# Editing an antibody Fv against a redoxin domain

The binder covered a mixed surface on a redoxin domain-containing protein from Actinomycetes: exposed arginines, a hydrophobic patch, and loops and strands offering backbone hydrogen bonds. All structures were computed, and every effect came from comparing predicted interfaces, not from measurement.

Target sequence: IRGLHCPVCRKQLSELDKRLTDLREAGVGRVVAVSMESAERSAQLVEQWHLDNLPVAHGLSEEAARDWGLHLSHAIKDGEPDVFNEPGMFVLDQDGTLFWSSVASMPFGRPAVDDLIAGLRFVQKHDYPARGAA

Starting Fv: VH: EVQLVQSGAEVKKPGASVKVSCKASGYTFKNHTMYWVRQAPGQGLEWIGEIFPIFGAINFNEKFKSRATLTVDTSTSTAYLELSSLRSEDTAVYYCARDIEDNYWGQGTLVTVSS VL: DIQMTQSPSSLSASVGDRVTITCKASQNVHGLLAWFQQKPGKAPKGLIYSANKLQSGVPSRFSGSGSGTDFTLTISSLQPEDFATYYCQQYGGQVWTFGQGTKVEIK

In silico complex, binder last:
């Protein structure tokens, strides 16, 4: 996620926090939100957005963000960090192999939580393999 | 085989800092989370936080995050817990463990805080 | 934080007894509950995860049950090596918390 300055991130994480049981039933072991935010700003985010269950990890390095293929942005408004990552979603297998990814250069165009859950249920029911590996 | 080997016992004075290491072997370090738990003498267990080495990202128990720092060194497959502004209440055995639904623990590191 | 309350705090039992330990959460933990065994001077050992799933290498006499806020660890036939302290832990909330422990002693 982009960070405390992002209302679209707030909406997405608030929904994920409420849907963790659905994700586990669809076969997901752990869900974690990650940002380049500091410890202090991450704590403010959890408190202000009322994230009771969804773990929010902080301190994602610029190098790690780029290694995962996330886009980075500089601030264009007061209240934005000098540099921060744009959104990405990564589903990993138990051995750490990438199964499903979605990366955006904008705060918009993220996978809807319902679509993610439906897709994961399909994968589980049909033993559907990872795609995009050619 | 998976092994987590922690640094040796420490004796510290109040106000000091301590850094406990946890060297991992037998698996791909980046692919698994590491979390830290402590146990005061004769007391129960307390979760401190976790680190995701693949991202270098961390999540703390809010009780500790002003004083606790979790880091990793992926080149040496080692996780670190640093606890600052030590008080006598921080006297405990500190454990590292891999993944919450896993069963791999370090041997524990006794940290004693006394004046 | 989600408080975890174990019952009983201690118990005495004989080899072959059926032992039941309960754990109550102050809020729903969504089945994300683990049980640990700890012997003096040793690290905790995981027994159960996700409320009812047995860890690899753990004897089948151990079982977990429960949902929501109420969880139970059962040892169907107590063995000499089972005399230890048992902890529950929730990992469904933001901060993971443990019960205070249940000491199982030989009668």
């Amino acid at each position: 996620i982009r960070g405390l300055h992002c209302p679209v991130c707030r909406k997405q994480l608030s929904e994920l926090d409420k849907r963790l049981t659905d994700l586990r039933e669809a076969g997901v072991g752990r869900v974690v939100a990650v940002s380049m935010e500091s410890a202090e700003r991450s704590a403010q985010l959890v408190e202000q957005w009322h994230l009771d269950n969804l773990p929010v990890a902080h301190g994602l390095s610029e190098e790690a963000a780029r290694d995962w293929g996330l886009h980075l942005s500089h601030a264009i408004k007061d209240g934005e960090p000098d540099v921060f990552n744009e959104p990405g979603m990564f589903v990993l297998d138990q051995d750490g192999t990438l199964f499903w990814s979605s990366v955006a250069s904008m705060p918009f165009g993220r996978p809807a939580v319902d679509d993610l859950i439906a897709g994961l249920r399909f994968v589980q029911k049909h033993d559907y393999p990872a795609r995009g590996a050619a | 085989e998976v092994q987590l080997v922690q640094s040796g016992a420490e004796v510290k004075k109040p106000g000091a800092s301590v850094k406990v290491s946890c060297k991992a072997s037998g698996y791909t370090f980046k692919n698994h989370t590491m979390y830290w738990v402590r146990q005061a003498p004769g007391q129960g267990l307390e979760w401190i936080g976790e680190i995701f080495p693949i991202f270098g990202a961390i999540n703390f128990n809010e009780k500790f995050k002003s004083r606790a720092t979790l880091t990793v060194d992926t080149s040496t497959s080692t996780a670190y817990l640093e606890l600052s502004s030590l008080r006598s209440e921080d006297t405990a055995v500190y454990y590292c463990a891999r993944d919450i639904e896993d069963n791999y623990w370090g041997q524990g590191t006794l940290v004693t805080v006394s004046s | 934080d989600i408080q975890m309350t174990q019952s009983p705090s201690s118990l005495s039992a004989s080899v072959g007894d059926r032992v039941t330990i309960t754990c109550k959460a102050s809020q729903n933990v969504h089945g994300l509950l683990a049980w640990f065994q700890q012997k003096p001077g040793k690290a905790p050992k995981g027994l159960i995860y996700s409320a009812n799933k047995l860890q690899s290498g753990v004897p089948s006499r151990f079982s977990g049950s429960g949902s929501g806020t109420d969880f139970t660890l059962t040892i169907s036939s107590l063995q000499p090596e089972d005399f230890a302290t048992y902890y529950c832990q929730q990992y469904g909330g933001q901060v993971w918390t443990f019960g205070q422990g249940t000491k199982v002693e030989i009668k």

Numbering runs sequentially along each chain, not by an antibody convention. Each design was compared with the template, the best design up to that point.

## Design 1: heavy-chain N31K and I54S, light-chain S50E

Heavy-chain N31 lay against target G96 and hydrogen-bonded to the D95 backbone. Heavy-chain I54 rested on target W68 and bonded to it through its backbone, while light-chain S50 hydrogen-bonded to target R24. Relative to the starting design, the three edits were predicted to favor complex formation, and this became the template.

K31 kept the G96 contact but lost the hydrogen bond, and S54 retained both W68 interactions. E50 lay along R24 and formed a salt bridge with it. That charge pairing plausibly helped, although no edit was tested alone.

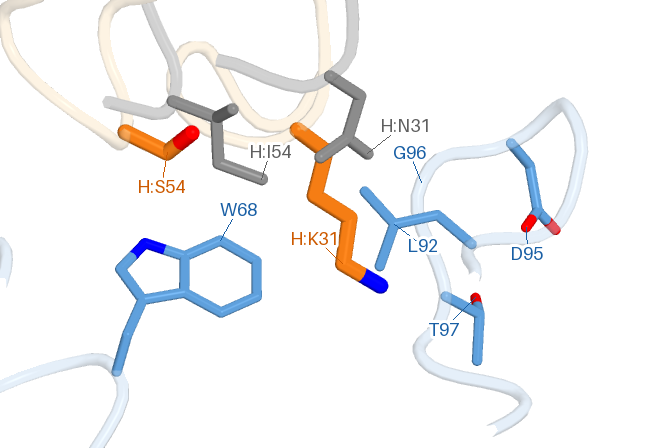
Heavy-chain N31K and I54S are shown with target W68, D95, G96 and T97, with old side chains gray, new ones orange and target residues blue. Here and below, any dashes link polar atoms that lie close in one sampled model; the text counts only contacts that most of the models share.

## Design 2: light-chain G31A, G93P and Q94K

G31 grazed target R24, and G93 grazed target N53 and P55. Light-chain Q94 contacted target V46 and P55 and hydrogen-bonded to the backbone of L51, L54 and V56. The edits were predicted to make the Fv bind far worse, and were dropped.

No reliable pose emerged, so new contacts could not be read. Replacing the glycines may have strained the loops, and lysine cannot reproduce the hydrogen bonding of glutamine's amide.

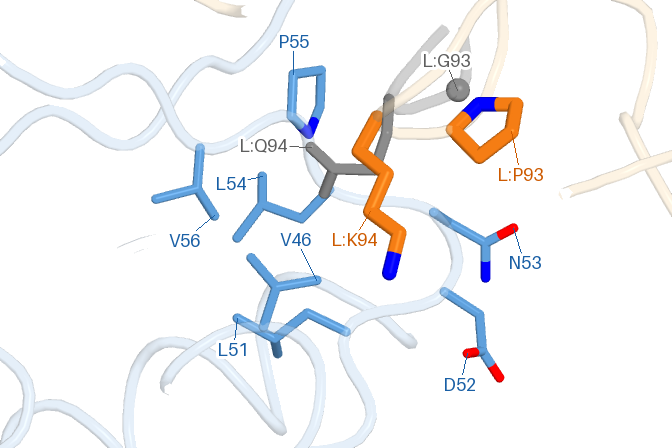
Light-chain Q94K and G93P are shown with target V46 and the L51 to V56 stretch.

## Design 3: heavy-chain F55L

F55, in CDR-H2, sat against target V34, L60 and W68 and shared a backbone hydrogen bond with S61. The F55L variant's modelled grip was tighter than before, and it became the template.

Leucine kept all these interactions, while light-chain Q94 lost its contacts with target V46, L51 and L54. The contacts did not explain the gain, though leucine may fit the hydrophobic patch more comfortably than a rigid ring.

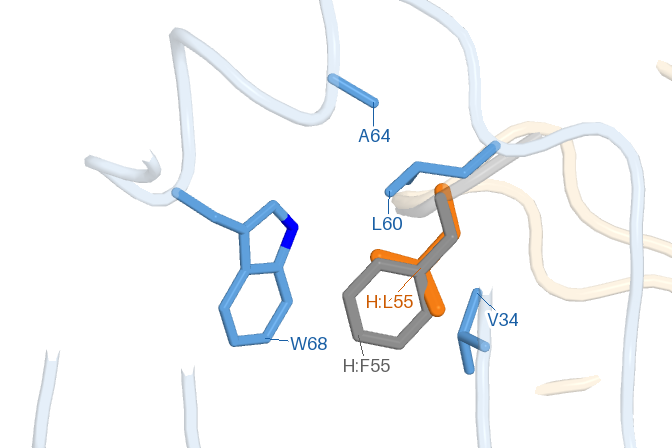
Heavy-chain F55L is shown with target V34, L60, A64 and W68.

## Design 4: heavy-chain S54I, light-chain E50S and W96F

Heavy-chain S54 touched target W68 and bonded to it through its backbone. Light-chain E50 formed the salt bridge with target R24, and light-chain W96 lay against target R30. Relative to the template, the edits were predicted to strongly disfavor complex formation, and were discarded.

I54 still touched W68 but lost the hydrogen bond, S50 offered R24 only a backbone hydrogen bond, and F96 still met R30. Losing the salt bridge was a plausible cause, but the other two edits could have contributed.

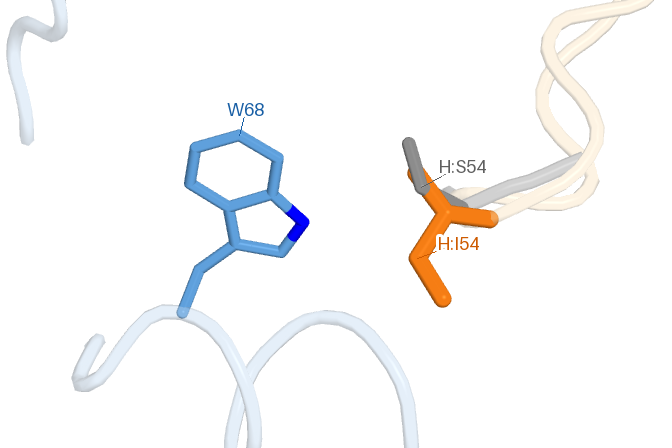
Heavy-chain S54I is shown with target W68.

## Design 5: heavy-chain L55V

L55 contacted target V34, L60 and W68, with a backbone bond to S61. L55V was predicted to make the Fv bind worse, so leucine stayed.

Valine kept L60 and W68 but lost V34 and the S61 bond, although light-chain Q94 regained its earlier contacts. Phenylalanine and leucine had both reached V34, suggesting that valine was too short to span the patch.

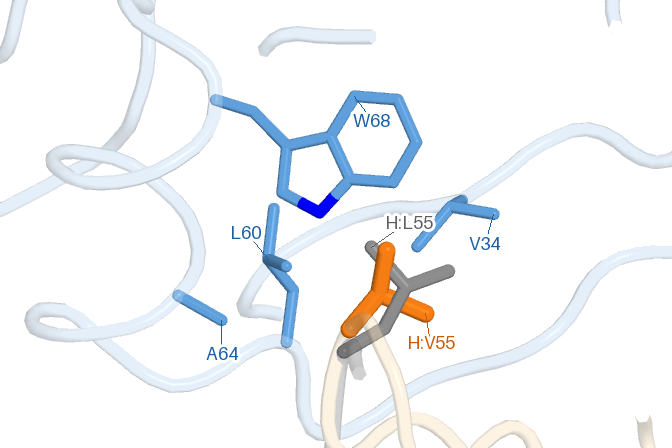
Heavy-chain L55V is shown with target V34, L60, A64 and W68.

## Design 6: heavy-chain H32Q and S54G, light-chain Y91T

Heavy-chain H32 rested on target D95, heavy-chain S54 touched and bonded to target W68, and light-chain Y91 lay against target R30. This variant's computed grip was far looser, and the template stood.

Q32 only brushed target Q94 and D95, G54 only brushed A64 and W68, and T91 made no lasting contact. Light-chain L32 also lost target R30. The smaller side chains probably thinned the interface in several places at once.

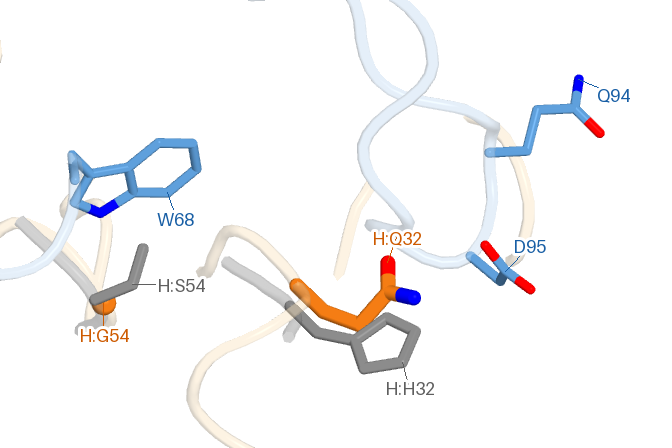
Heavy-chain H32Q and S54G are shown with target W68, Q94 and D95.

## Design 7: heavy-chain I100P

I100, in CDR-H3, made only glancing contact with target R30 in the template. I100P was predicted to favor complex formation and was carried forward.

Proline settled against R30. Its compact ring may have suited the arginine's aliphatic stem, and it may also have stiffened the short loop.

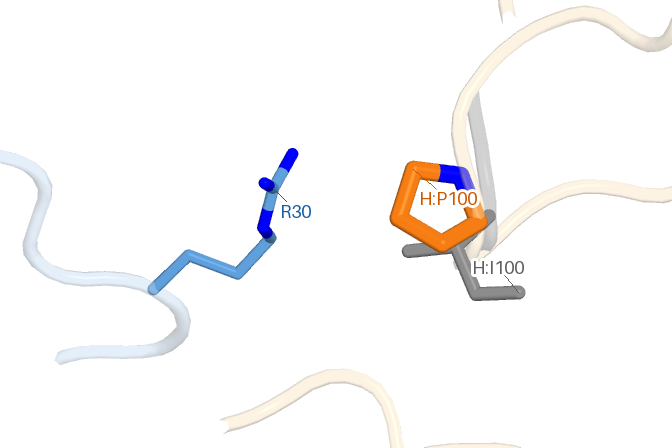
Heavy-chain I100P is shown with target R30.

## Design 8: heavy-chain D102N

D102, also in CDR-H3, had no persistent target contact. With D102N, the Fv was predicted to bind about the same, and the edit was not kept.

N102 hydrogen-bonded to the backbone of target Q94, and light-chain Y91 gained a backbone bond to target R30, but heavy-chain P100 lost its R30 contact. These changes may have cancelled out.

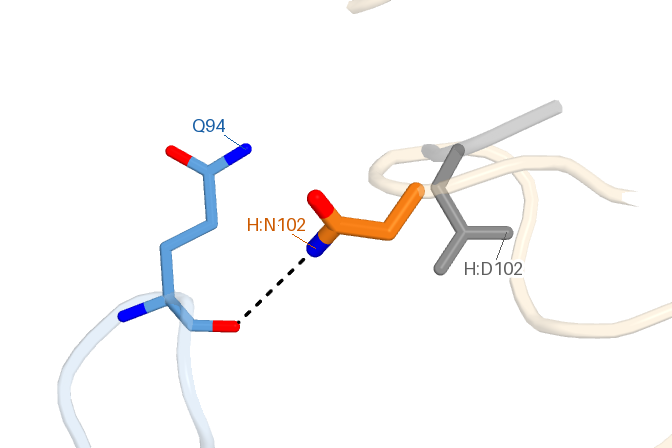
Heavy-chain D102N is shown with target Q94.

## Design 9: heavy-chain F52S

F52, in CDR-H2, lay against target V32 and A57. The F52S variant's predicted grip was much looser, so phenylalanine stayed.

Serine made no stable contact. The losses spread along the heavy chain: S54 lost its bond to target W68, L55 lost target V34, and P100 lost target R30. The ring probably both covered a hydrophobic spot and positioned its neighbors.

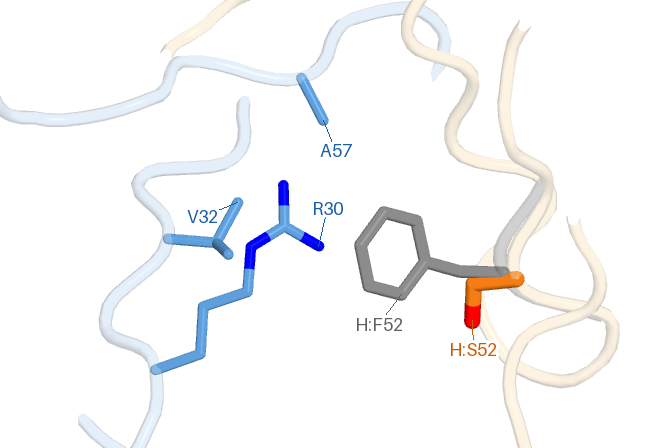
Heavy-chain F52S is shown with target R30, V32 and A57.

## Design 10: heavy-chain F52L and S54G, light-chain G31K

Heavy-chain F52 covered target V32 and A57, heavy-chain S54 bonded to target W68 through its backbone, and light-chain G31 skimmed target R24. Together, the edits were predicted to strongly disfavor complex formation, and none was kept.

The complex could not be modelled with confidence. Leucine may have been a poor substitute for the ring, and lysine may have been repelled by R24, but the effects could not be separated.

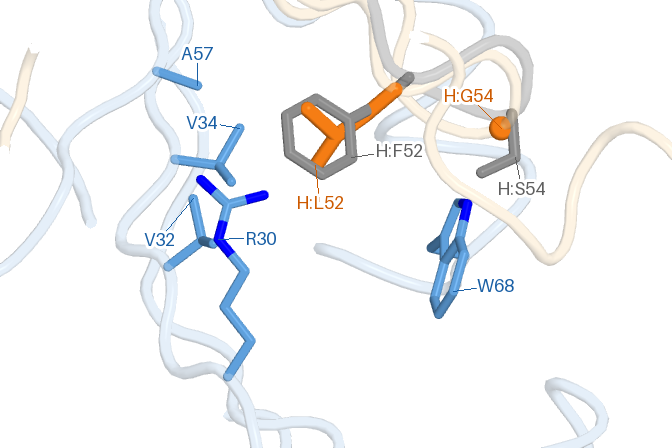
Heavy-chain F52L and S54G are shown with target R30, V32, V34, A57 and W68.

## Design 11: heavy-chain A57T, light-chain N28A and Q94V

Heavy-chain A57 lightly touched target V34 and A57 through L60, and light-chain N28 brushed target T21 and N53. Light-chain Q94 rested on target P55 and hydrogen-bonded to the V56 backbone. The edits were predicted to make the Fv bind much worse, and were dropped.

There was no dependable pose to inspect. Valine's side chain cannot form the V56 bond, which offered one possible explanation.

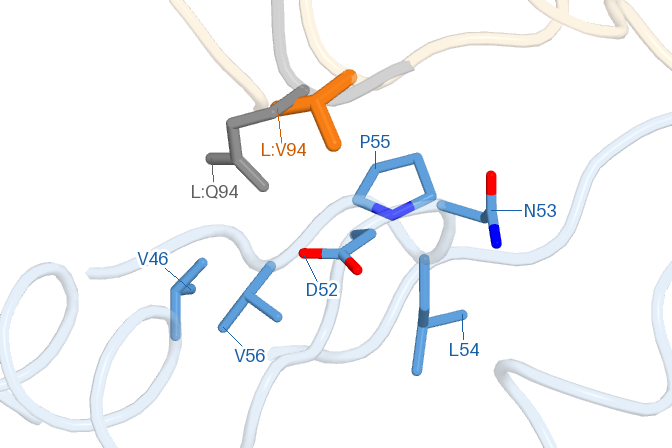
Light-chain Q94V is shown with target V46 and D52 through V56.

## Design 12: light-chain Q94L

Here the CDR-L3 glutamine, with its contact to target P55 and bond to the V56 backbone, was changed alone. The Q94L variant's modelled grip was far looser, and the template was unchanged.

Leucine lay against target D52, N53 and L54 instead, and light-chain Q27 lost its hydrogen bond to the D52 backbone. Nonpolar contact apparently could not replace an amide that satisfied exposed target backbone.

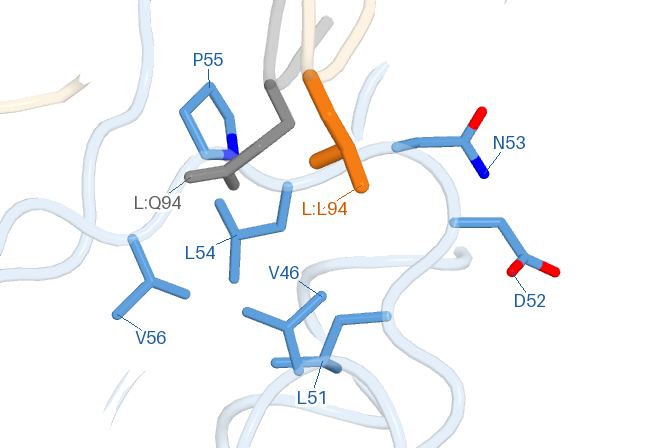
Light-chain Q94L is shown with target V46 and L51 through V56.

## Design 13: light-chain H30W, L32H and Q94W

H30 touched target L20 and N53, hydrogen-bonded to T21 and N53, and bonded to R24 through its backbone. L32 lay across target R24, G29 and R30, and light-chain Q94 met target P55 and V56. The edits were predicted to strongly disfavor complex formation and were discarded.

The binder's placement was too uncertain to interpret. The larger rings may have crowded the interface and disrupted its hydrogen bonds.

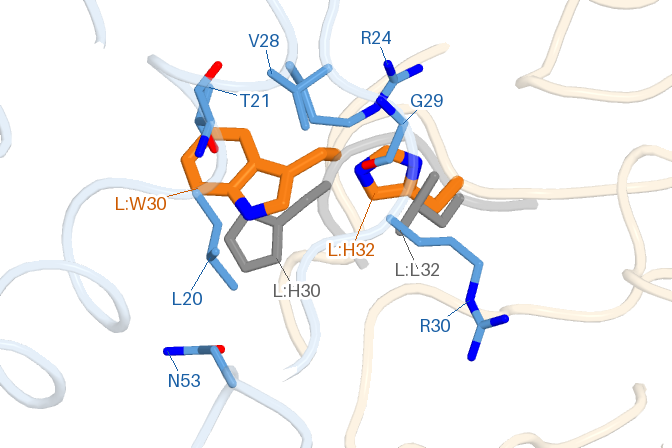
Light-chain H30W and L32H, laid onto the earlier design's pose, are shown with target L20, T21, R24, G29, R30 and N53.

## Design 14: light-chain V95H

V95, in CDR-L3, had no lasting contact with the target. V95H was predicted to leave binding about the same, and was not adopted.

Histidine made no consistent contact either, so this side chain probably lay outside the interface.

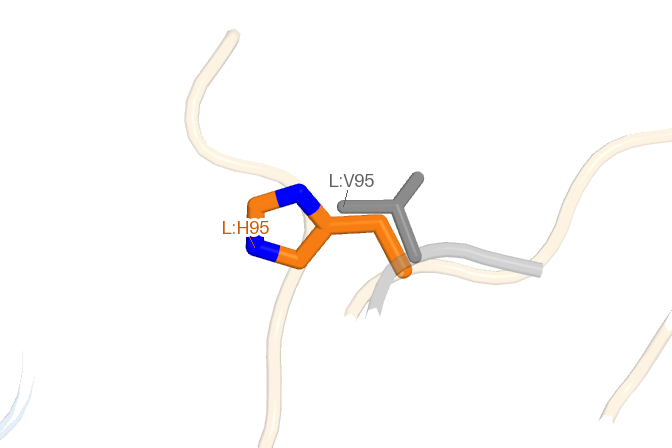
Light-chain V95H is shown, with no target residue close enough to draw.

## The final design

Design 7 was the best overall, carrying heavy-chain N31K, I54S, F55L and I100P with light-chain S50E. Its interface was confidently modelled, and it was predicted to bind far better than the starting Fv.

Final Fv: VH: EVQLVQSGAEVKKPGASVKVSCKASGYTFKKHTMYWVRQAPGQGLEWIGEIFPSLGAINFNEKFKSRATLTVDTSTSTAYLELSSLRSEDTAVYYCARDPEDNYWGQGTLVTVSS VL: DIQMTQSPSSLSASVGDRVTITCKASQNVHGLLAWFQQKPGKAPKGLIYEANKLQSGVPSRFSGSGSGTDFTLTISSLQPEDFATYYCQQYGGQVWTFGQGTKVEIK

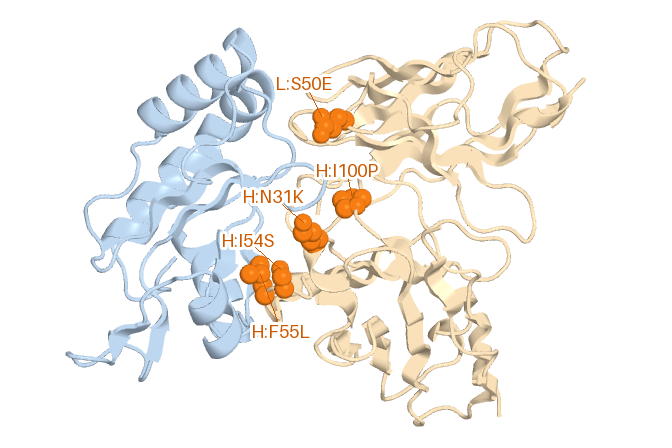
The final complex is shown with the target pale blue, the binder pale orange and side chains that differ from the start as orange spheres.

## What this target wants

On the hydrophobic patch, the predictions favored phenylalanine at heavy-chain 52, against target V32 and A57, and leucine at heavy-chain 55, spanning V34, L60 and W68. At the target's P55 loop they favored glutamine at light-chain 94, bonding to the V56 backbone. Proline was preferred to isoleucine at heavy-chain 100, against target R30.

The favored model also surrounded R30 with heavy-chain E50, as a salt-bridge partner, and light-chain L32, Y91 and W96. It paired light-chain E50 with target R24, light-chain H30 with T21 and N53, and heavy-chain S54 with W68. These positions were never edited alone, so their individual value was less certain.

The predictions argued against serine at heavy-chain 52, valine at heavy-chain 55 and leucine at light-chain 94. More tentatively, they discouraged any replacement of that glutamine, removing the acid beside R24, or crowding CDR-L1 with larger rings.